# Fitting a nanobody to a DUF6883 protein

A lone tryptophan sits in a strand of the target site, which also takes in helices bearing valine, leucine and methionine. The target is a DUF6883 domain-containing protein from Methylobacterium, possibly just one domain of it, and the binder is a nanobody. All structures and binding outcomes here are predictions, with no affinity measurements behind them.

Target sequence: MTGQTDRVGWIIDAPKIARYLLDLSHPIGGPKAKFLLRFGFTPQDPNALVLALVAHAMGNLPGVKKDQPKGPPRIIFEGTVTAPDGRDMPLRTVWEPSDSPPEMRFVTPVPLTRRKTG

Starting nanobody: ELQLVESGGGLVQAGGSLTVSCAASGRISGITYMGWSRQAPGKERELVAGIYHSGITKYADTVKGRFTISRDNAKNTLYLQMNSLKPEDTAMYYCAALDRDTSYTLIAYWGQGTQVTVSG

Predicted starting complex, target first:
């Protein structure tokens, strides 16, 4: 019969969305929230951010594996993802892979600014 | 549980056109995104095109203006219309879908691919 469809879980801890990345008052996440809200993300629609983070990774394959001194390696994706306001939002997303089952756990986004010429 | 089956690949002359299809079936909770990626021999897999449930589309720069992604909701089928094909478009084309597992967990599914070969 046909081969199996490959399956990978993309997991984001709920507090990272609501209480960190979309919380302007968070002492560490506030600047990231400021960036994300500028692109049209809102605390009232957290699922839009969840989708954007996963779609960012899938749209910027293959990513770059980076070993860590301790713990699992990280996979880093860089590039754009379409934001709710229609703009291409430049972003780095960092994920931790695991293998039983195949999963990617979200670590953090890093806003990017590109002034690029060839 | 969710299954993706690509079809429509084949051999085509440079400058020609081809449509590849991807049928989604099985248990579907809520597909929020579908897309096409491709992998040529010896290269990394790369995004070709994606479509969000909102209707927003995204294309790789290398295919903009030549390829069109679309979805037929009645058939749960994703399409990629490829025009003005070049030998550089030769690759295995993979369908992907993001299905909702929970509000904060999405499951990515990938099909087994359909080969597109552009000669000449």
């Amino acid at each position: 019969m046909t081969g199996q469809t490959d399956r990978v879980g993309w997991i984001i801890d709920a507090p990272k969305i609501a209480r960190y990345l979309l919380d302007l008052s968070h002492p560490i996440g506030g600047p990231k929230a400021k960036f994300l809200l500028r692109f049209g993300f809102t605390p009232q629609d957290p699922n839009a951010l969840v989708l954007a983070l996963v779609a960012h990774a899938m749209g910027n394959l293959p990513g770059v594996k980076k070993d860590q001194p301790k713990g699992p390696p990280r996979i880093i994706f860089e590039g754009t993802v379409t934001a709710p306001d229609g703009r291409d939002m430049p972003l780095r997303t960092v994920w931790e892979p695991s293998d039983s089952p195949p999963e990617m756990r979200f670590v953090t986004p890093v806003p990017l600014t590109r002034r690029k010429t060839g | 549980e969710l299954q993706l089956v690509e079809s429509g690949g084949g051999l085509v002359q440079a400058g020609g056109s081809l449509t590849v299809s991807c049928a989604a079936s099985g248990r579907i909770s809520g597909i929020t995104y579908m897309g096409w990626s491709r992998q040529a021999p010896g290269k990394e897999r790369e995004l070709v095109a994606g479509i969000y449930h909102s209707g927003i589309t995204k294309y790789a720069d290398t295919v903009k203006g030549r390829f069109t992604i679309s979805r037929d909701n009645a058939k749960n089928t994703l399409y990629l219309q490829m025009n003005s094909l070049k030998p550089e478009d030769t690759a295995m084309y993979y369908c992907a879908a993001l299905d909702r597992d929970t509000s904060y967990t999405l499951i990515a599914y990938w099909g087994q691919g359909t080969q597109v070969t552009v000669s000449g």

Residues are numbered sequentially along each chain, not by an antibody scheme. CDR1, CDR2 and CDR3 are the nanobody's variable loops. Each mutant is compared with the parent, the best design so far.

## Tyrosine in place of Ile107

Problem: What does tyrosine in place of Ile107 do in CDR3?

Solution: Predicted binding is about the same, so the parent stays. Isoleucine rests against target Arg7. Tyrosine keeps that contact and also reaches target Gly9, while binder Leu98 picks up target Ala55. Touching more of the target brings no clear benefit here.

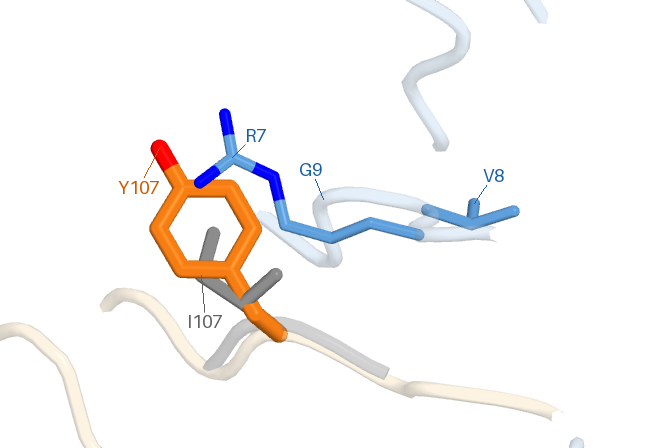
Tyrosine (orange) in place of Ile107 (gray), with target Arg7, Val8 and Gly9 in blue. Each close-up shows one of several predicted models, with close polar atoms joined by dashes; the description keeps to bonds found in a majority of the models.

## Arginine in place of Ala96

Problem: How does CDR3 respond to arginine in place of Ala96?

Solution: The edit is predicted to weaken binding and is dropped. Alanine only grazes target Met58, whereas arginine lies against it and hydrogen-bonds to its backbone. Binder Leu4 also leaves target Thr5. Fitting a long, charged side chain beside a nonpolar one may cost more than the bond returns.

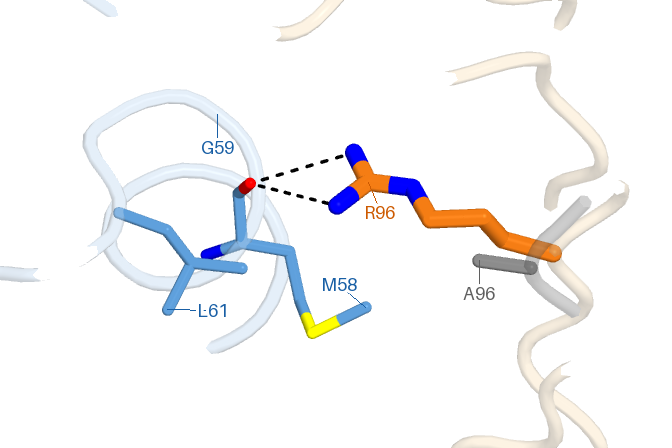
Arginine in place of Ala96, with target Met58, Gly59 and Leu61.

## Isoleucine in place of Tyr104

Problem: What follows from isoleucine in place of Tyr104 in CDR3?

Solution: Weaker binding is predicted, and tyrosine stays. Both residues form a backbone hydrogen bond with target Ile12 and touch Ala14, but only tyrosine reaches target Ile17 and Val50. Binder Leu4 also loses target Thr5. In this pose, the shorter, branched side chain probably leaves a nonpolar patch uncovered.

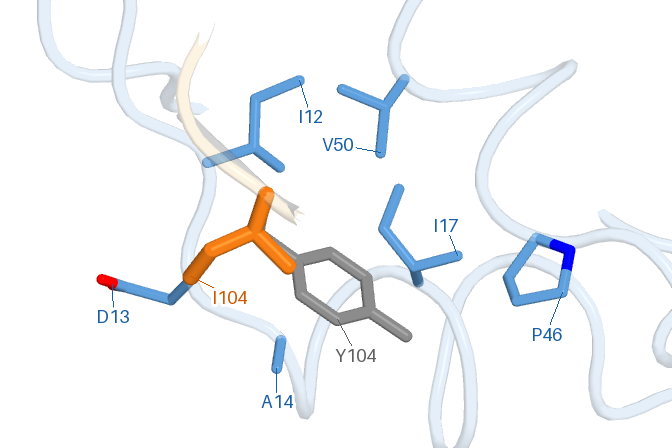
Isoleucine in place of Tyr104, with target Ile12, Ala14, Ile17 and Val50.

## Asparagine in place of Leu98

Problem: How does a mutant with asparagine in place of Leu98, in CDR3, compare?

Solution: It is predicted to bind more weakly and is set aside. Leucine nestles against target Val54 and Met58, which asparagine hardly meets. Binder Tyr33 gains a contact and Lys58 gains hydrogen bonds, but Leu4, Tyr52 and Leu106 lose packing. A polar amide seems a poor match for this greasy helix face.

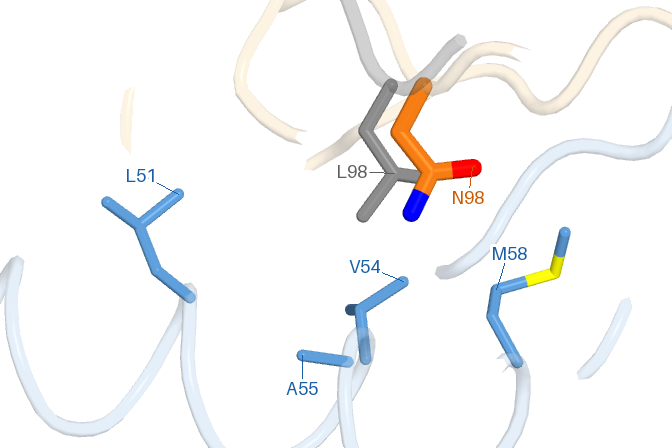
Asparagine in place of Leu98, with target Leu51, Val54, Ala55 and Met58.

## Tryptophan in place of Leu98

Problem: What happens with tryptophan in place of Leu98?

Solution: This edit is also predicted to weaken binding, so leucine remains. The ring keeps target Val54 and Met58 and adds Trp10, and binder Tyr33 and Arg100 gain contacts. However, binder Leu106 loses target Val50 and Val54, and binder Tyr52 loses target Leu51. The extra bulk may displace its neighbours.

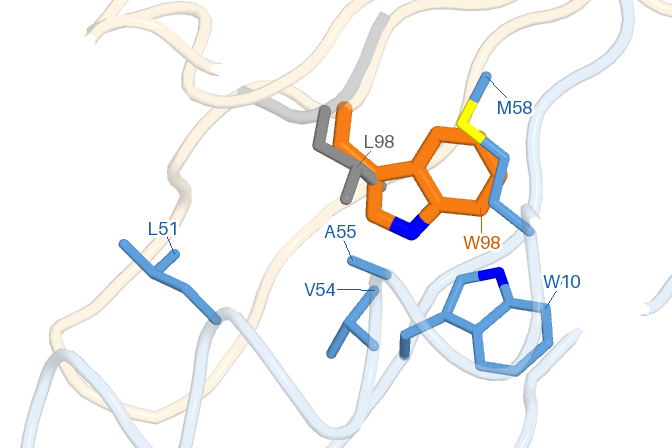
Tryptophan in place of Leu98, with target Trp10, Val54 and Met58.

## Arginine in place of Lys58

Problem: In CDR2, what is the effect of arginine in place of Lys58?

Solution: It is predicted to strengthen binding, and this mutant becomes the parent. Lysine hydrogen-bonds to target Thr80, and arginine bonds to that residue's backbone. The charge is unchanged, so the benefit may come from arginine's longer reach and broader set of hydrogen-bond donors, which suit backbone carbonyls.

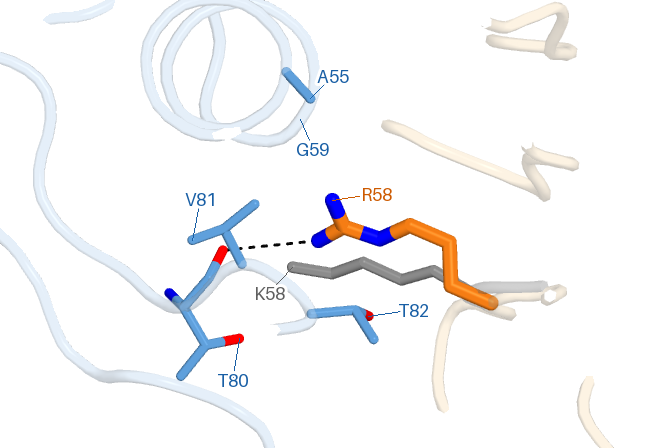
Arginine in place of Lys58, with target Ala55, Gly59, Thr80 and Thr82.

## Serine in place of Arg100, histidine in place of Ser103

Problem: What comes of pairing serine in place of Arg100 with histidine in place of Ser103 in CDR3?

Solution: Together they are predicted to weaken binding, and neither is kept. Arginine leans on target Asn47, and the original serine brushes target Asn47 and Val50. Neither replacement holds a steady contact, though binder Glu1 gains target Arg7. Letting go of Asn47 is a plausible cause, but the two edits cannot be separated.

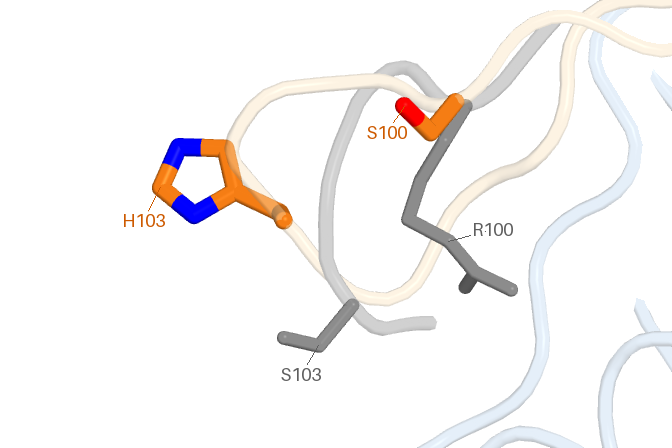
Serine in place of Arg100 and histidine in place of Ser103, with the parent overlaid on the new pose and no target residue near enough to draw.

## Asparagine in place of Tyr104

Problem: How does the nanobody fare with asparagine in place of Tyr104?

Solution: Predicted binding is essentially unchanged, and the parent is retained. The mutant adopts a different pose. Its backbone bond moves from target Ile12 to Ala14, and asparagine touches target Pro15 instead of the patch that tyrosine covers. The result therefore says little about asparagine's fit in the original pose.

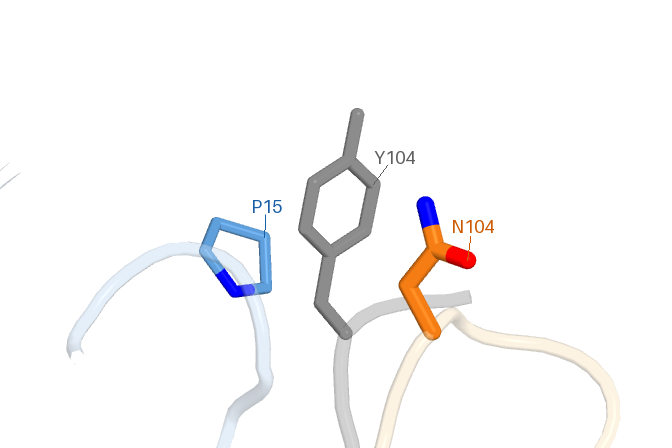
Asparagine in place of Tyr104, with target Pro15 and the parent overlaid on the new pose.

## Phenylalanine in place of Leu106

Problem: What does phenylalanine in place of Leu106 do in CDR3?

Solution: The edit is predicted to weaken binding and is discarded. The backbone bond to target Trp10 survives, as does packing against Val50, Leu51 and Val54. Binder Tyr33, Arg58 and Thr105 gain contacts, while binder Tyr52 loses target Leu51. These contacts offer no clear explanation, though the rigid ring may fit less comfortably.

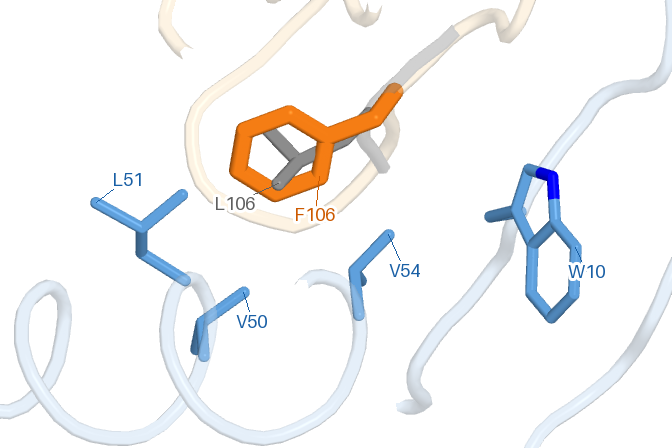
Phenylalanine in place of Leu106, with target Trp10, Val50, Leu51 and Val54.

## Leucine in place of Tyr33 and of Tyr104

Problem: What results from leucine in place of both Tyr33 in CDR1 and Tyr104 in CDR3?

Solution: Predicted binding weakens, so both tyrosines stay. Position 33 trades a faint touch on target Leu51 for one on Ala55. Leu104, like isoleucine earlier, keeps target Ile12 and Ala14 but misses Ile17 and Val50. Binder Trp110 also loses target Leu61. The uncovered patch may matter, but either edit could contribute.

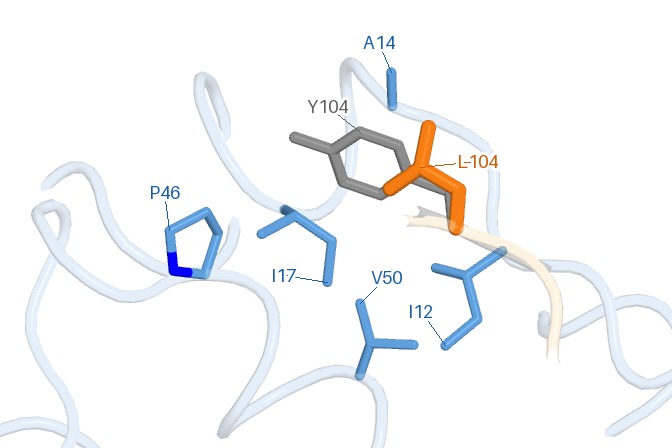
Leucine in place of Tyr104, with target Ile12, Ala14, Ile17 and Val50.

## Threonine in place of Tyr33

Problem: What is the effect of threonine in place of Tyr33 alone?

Solution: It is predicted to weaken binding and is not adopted. Either side chain only skims target Leu51, so direct contact explains little. Binder Leu98 gains target Ala55 while binder Leu106 loses target Val50, suggesting that the tyrosine may help position CDR3.

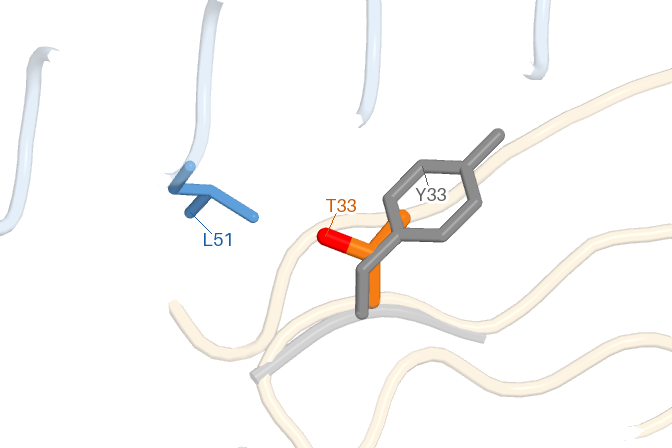
Threonine in place of Tyr33, with target Leu51.

## Tryptophan in place of Ser103

Problem: How does tryptophan in place of Ser103 affect the design?

Solution: Binding is predicted to weaken, and serine stays. Serine lightly touches target Asn47 and Val50, whereas tryptophan finds no lasting partner. Binder Arg58 does add a hydrogen bond to target Thr80. The contacts leave the cause uncertain, but this part of the loop may prefer a small residue.

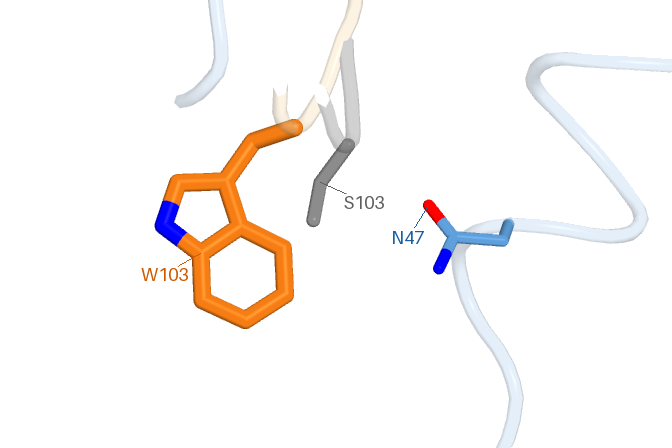
Tryptophan in place of Ser103, with target Asn47.

## Proline in place of Leu106

Problem: What happens with proline in place of Leu106?

Solution: The edit is predicted to weaken binding greatly and is rejected. Proline still meets target Val50, Leu51 and Val54, but it has no amide hydrogen, and the backbone bond to target Trp10 disappears. Binder Thr32, Tyr52 and Trp110 lose helix contacts, although Tyr33 and Ala108 gain packing. Disrupted pairing between CDR3 and the target strand is the likely cause.

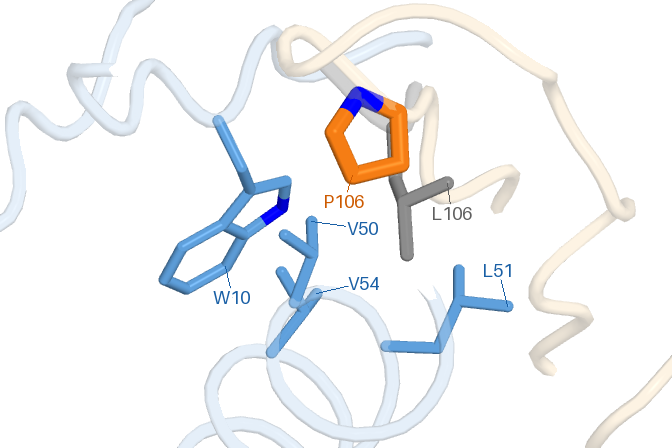
Proline in place of Leu106, with target Trp10, Val50, Leu51 and Val54.

## Serine in place of Leu98, valine in place of Ile107

Problem: How does CDR3 take serine in place of Leu98 together with valine in place of Ile107?

Solution: Much weaker binding is predicted, and the parent stands. Valine keeps the contact with target Arg7, while serine holds target Met58 but gives up Val54. Despite gains elsewhere, binder Tyr52 and Leu106 lose helix contacts, as with the other Leu98 edits. That pattern points toward position 98, though neither edit is tested alone.

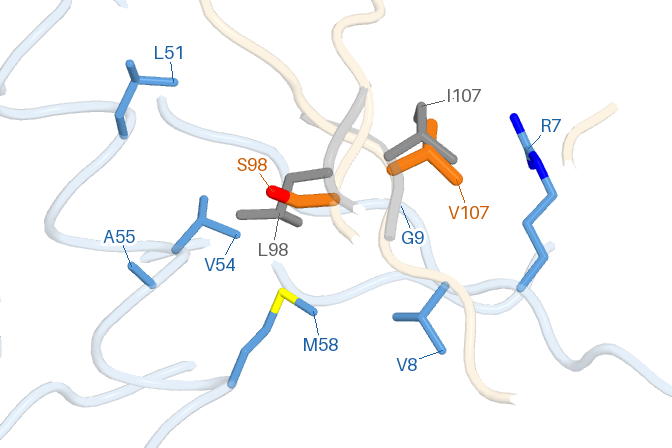
Serine in place of Leu98 and valine in place of Ile107, with target Arg7, Val54 and Met58.

## Phenylalanine in place of Tyr52, threonine in place of Ile107

Problem: What follows from phenylalanine in place of Tyr52 in CDR2, plus threonine in place of Ile107?

Solution: The pair is predicted to strengthen binding, and both edits enter the parent. Phenylalanine keeps target Leu51 and Ala55, and threonine keeps target Arg7. Binder Ile56 now meets target Thr82 and Pro84, and binder Glu1 meets Arg7. Shedding a hydroxyl may suit the nonpolar helix, and adding one may suit the charged arginine, but neither edit can be credited alone.

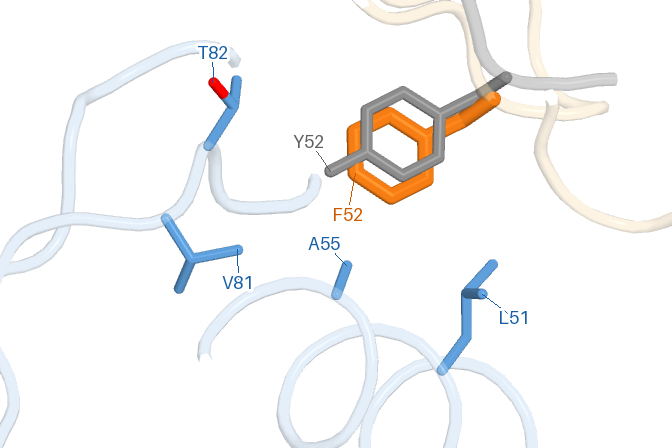
Phenylalanine in place of Tyr52, with target Leu51, Ala55, Val81 and Thr82.

## Serine in place of Ala108

Problem: What does serine in place of Ala108 do in CDR3?

Solution: Stronger binding is predicted, making this mutant the parent. Serine preserves alanine's backbone bond with target Val8 and its contact with target Met58. It adds hydrogen bonds to the Val8 backbone and to target Trp10. The small hydroxyl probably satisfies nearby polar groups without crowding the paired strands.

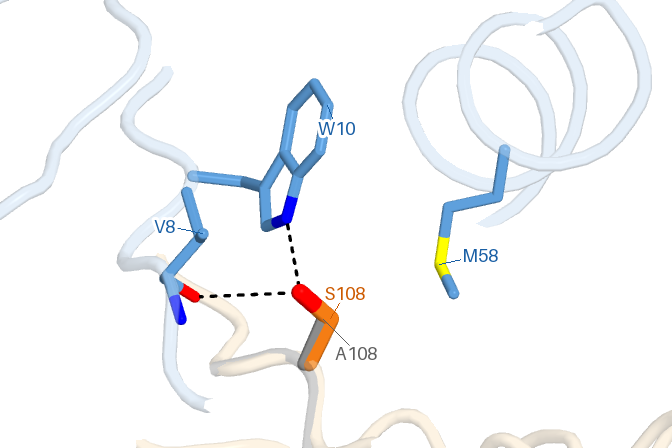
Serine in place of Ala108, with target Val8, Trp10 and Met58.

## Proline in place of Ser103, isoleucine in place of Thr107

Problem: How does a mutant with proline in place of Ser103 and isoleucine in place of Thr107 compare?

Solution: Predicted binding holds about level, so neither edit is carried forward. In this parent, Ser103 hydrogen-bonds to target Asn47, whereas proline only grazes Asn47 and Val50. Either residue at 107 lies against target Arg7. The serine's bond appears dispensable, unless the two edits offset each other.

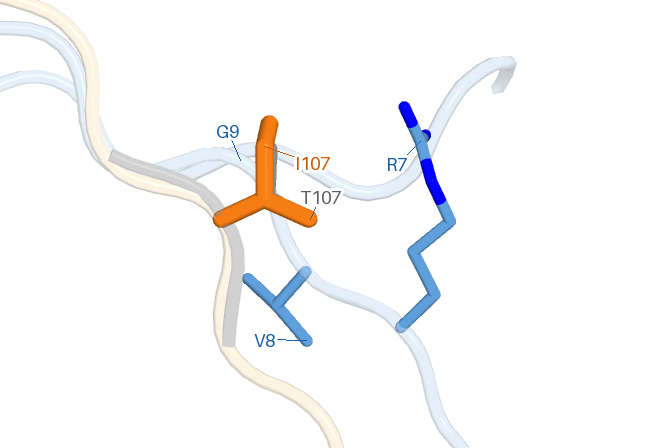
Isoleucine in place of Thr107, with target Arg7, Val8 and Gly9.

## Threonine in place of Ile56

Problem: In CDR2, what comes of threonine in place of Ile56?

Solution: The edit makes little difference to predicted binding, and isoleucine stays. Isoleucine sits against target Thr82 and Pro84, while threonine scarcely reaches Thr82. This packing therefore seems to contribute little.

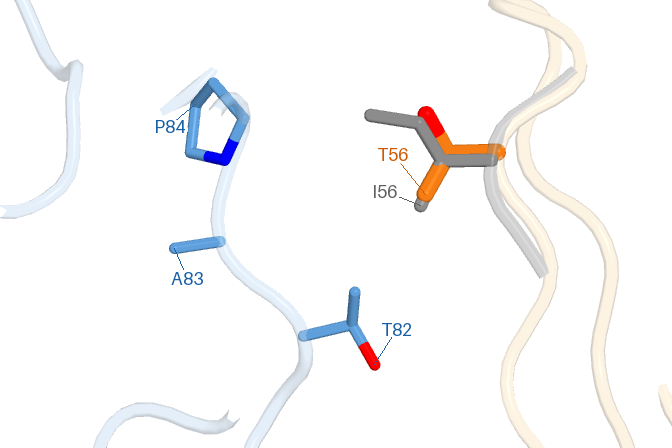
Threonine in place of Ile56, with target Thr82, Ala83 and Pro84.

## The resulting design

The best design carries phenylalanine in place of Tyr52, arginine in place of Lys58, threonine in place of Ile107 and serine in place of Ala108. It is predicted to bind far more strongly than the start, with a confidently modelled interface. In that model, binder Arg58 hydrogen-bonds to the backbone of target Ala55 rather than Thr80, and binder Glu1 forms a salt bridge with target Arg7.

Final nanobody: ELQLVESGGGLVQAGGSLTVSCAASGRISGITYMGWSRQAPGKERELVAGIFHSGITRYADTVKGRFTISRDNAKNTLYLQMNSLKPEDTAMYYCAALDRDTSYTLTSYWGQGTQVTVSG

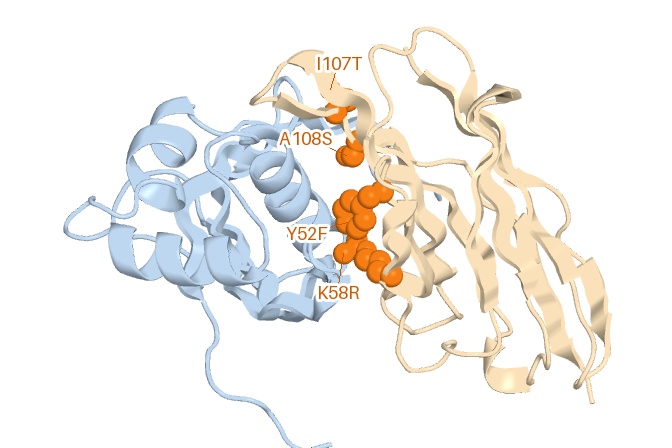
The final complex, with the target pale blue, the binder pale orange and the side chains that differ from the start as orange spheres.

## What this target wants from a binder

The predictions favor a CDR3 that runs along the target's strand, with backbone bonds from binder positions 104, 106, 108 and 110 to target Ile12, Trp10, Val8 and Asp6. Serine at 108 adds side-chain bonds to this pairing, while proline at 106 is strongly disfavored.

Against the target's nonpolar helix, they favor leucine at binder positions 98 and 106, with tyrosine at 104 to reach target Ile17 and Val50 in this pose. They also favor binder Arg58, Tyr33 and the combination of Phe52 with Thr107, although positions 56 and 107 appear tolerant.

The predictions argue against large rings at binder positions 98, 103 and 106, small polar residues at 98, and arginine at 96. They reward side chains that fit while preserving their neighbours' packing, and extra contacts alone are no guarantee of a gain.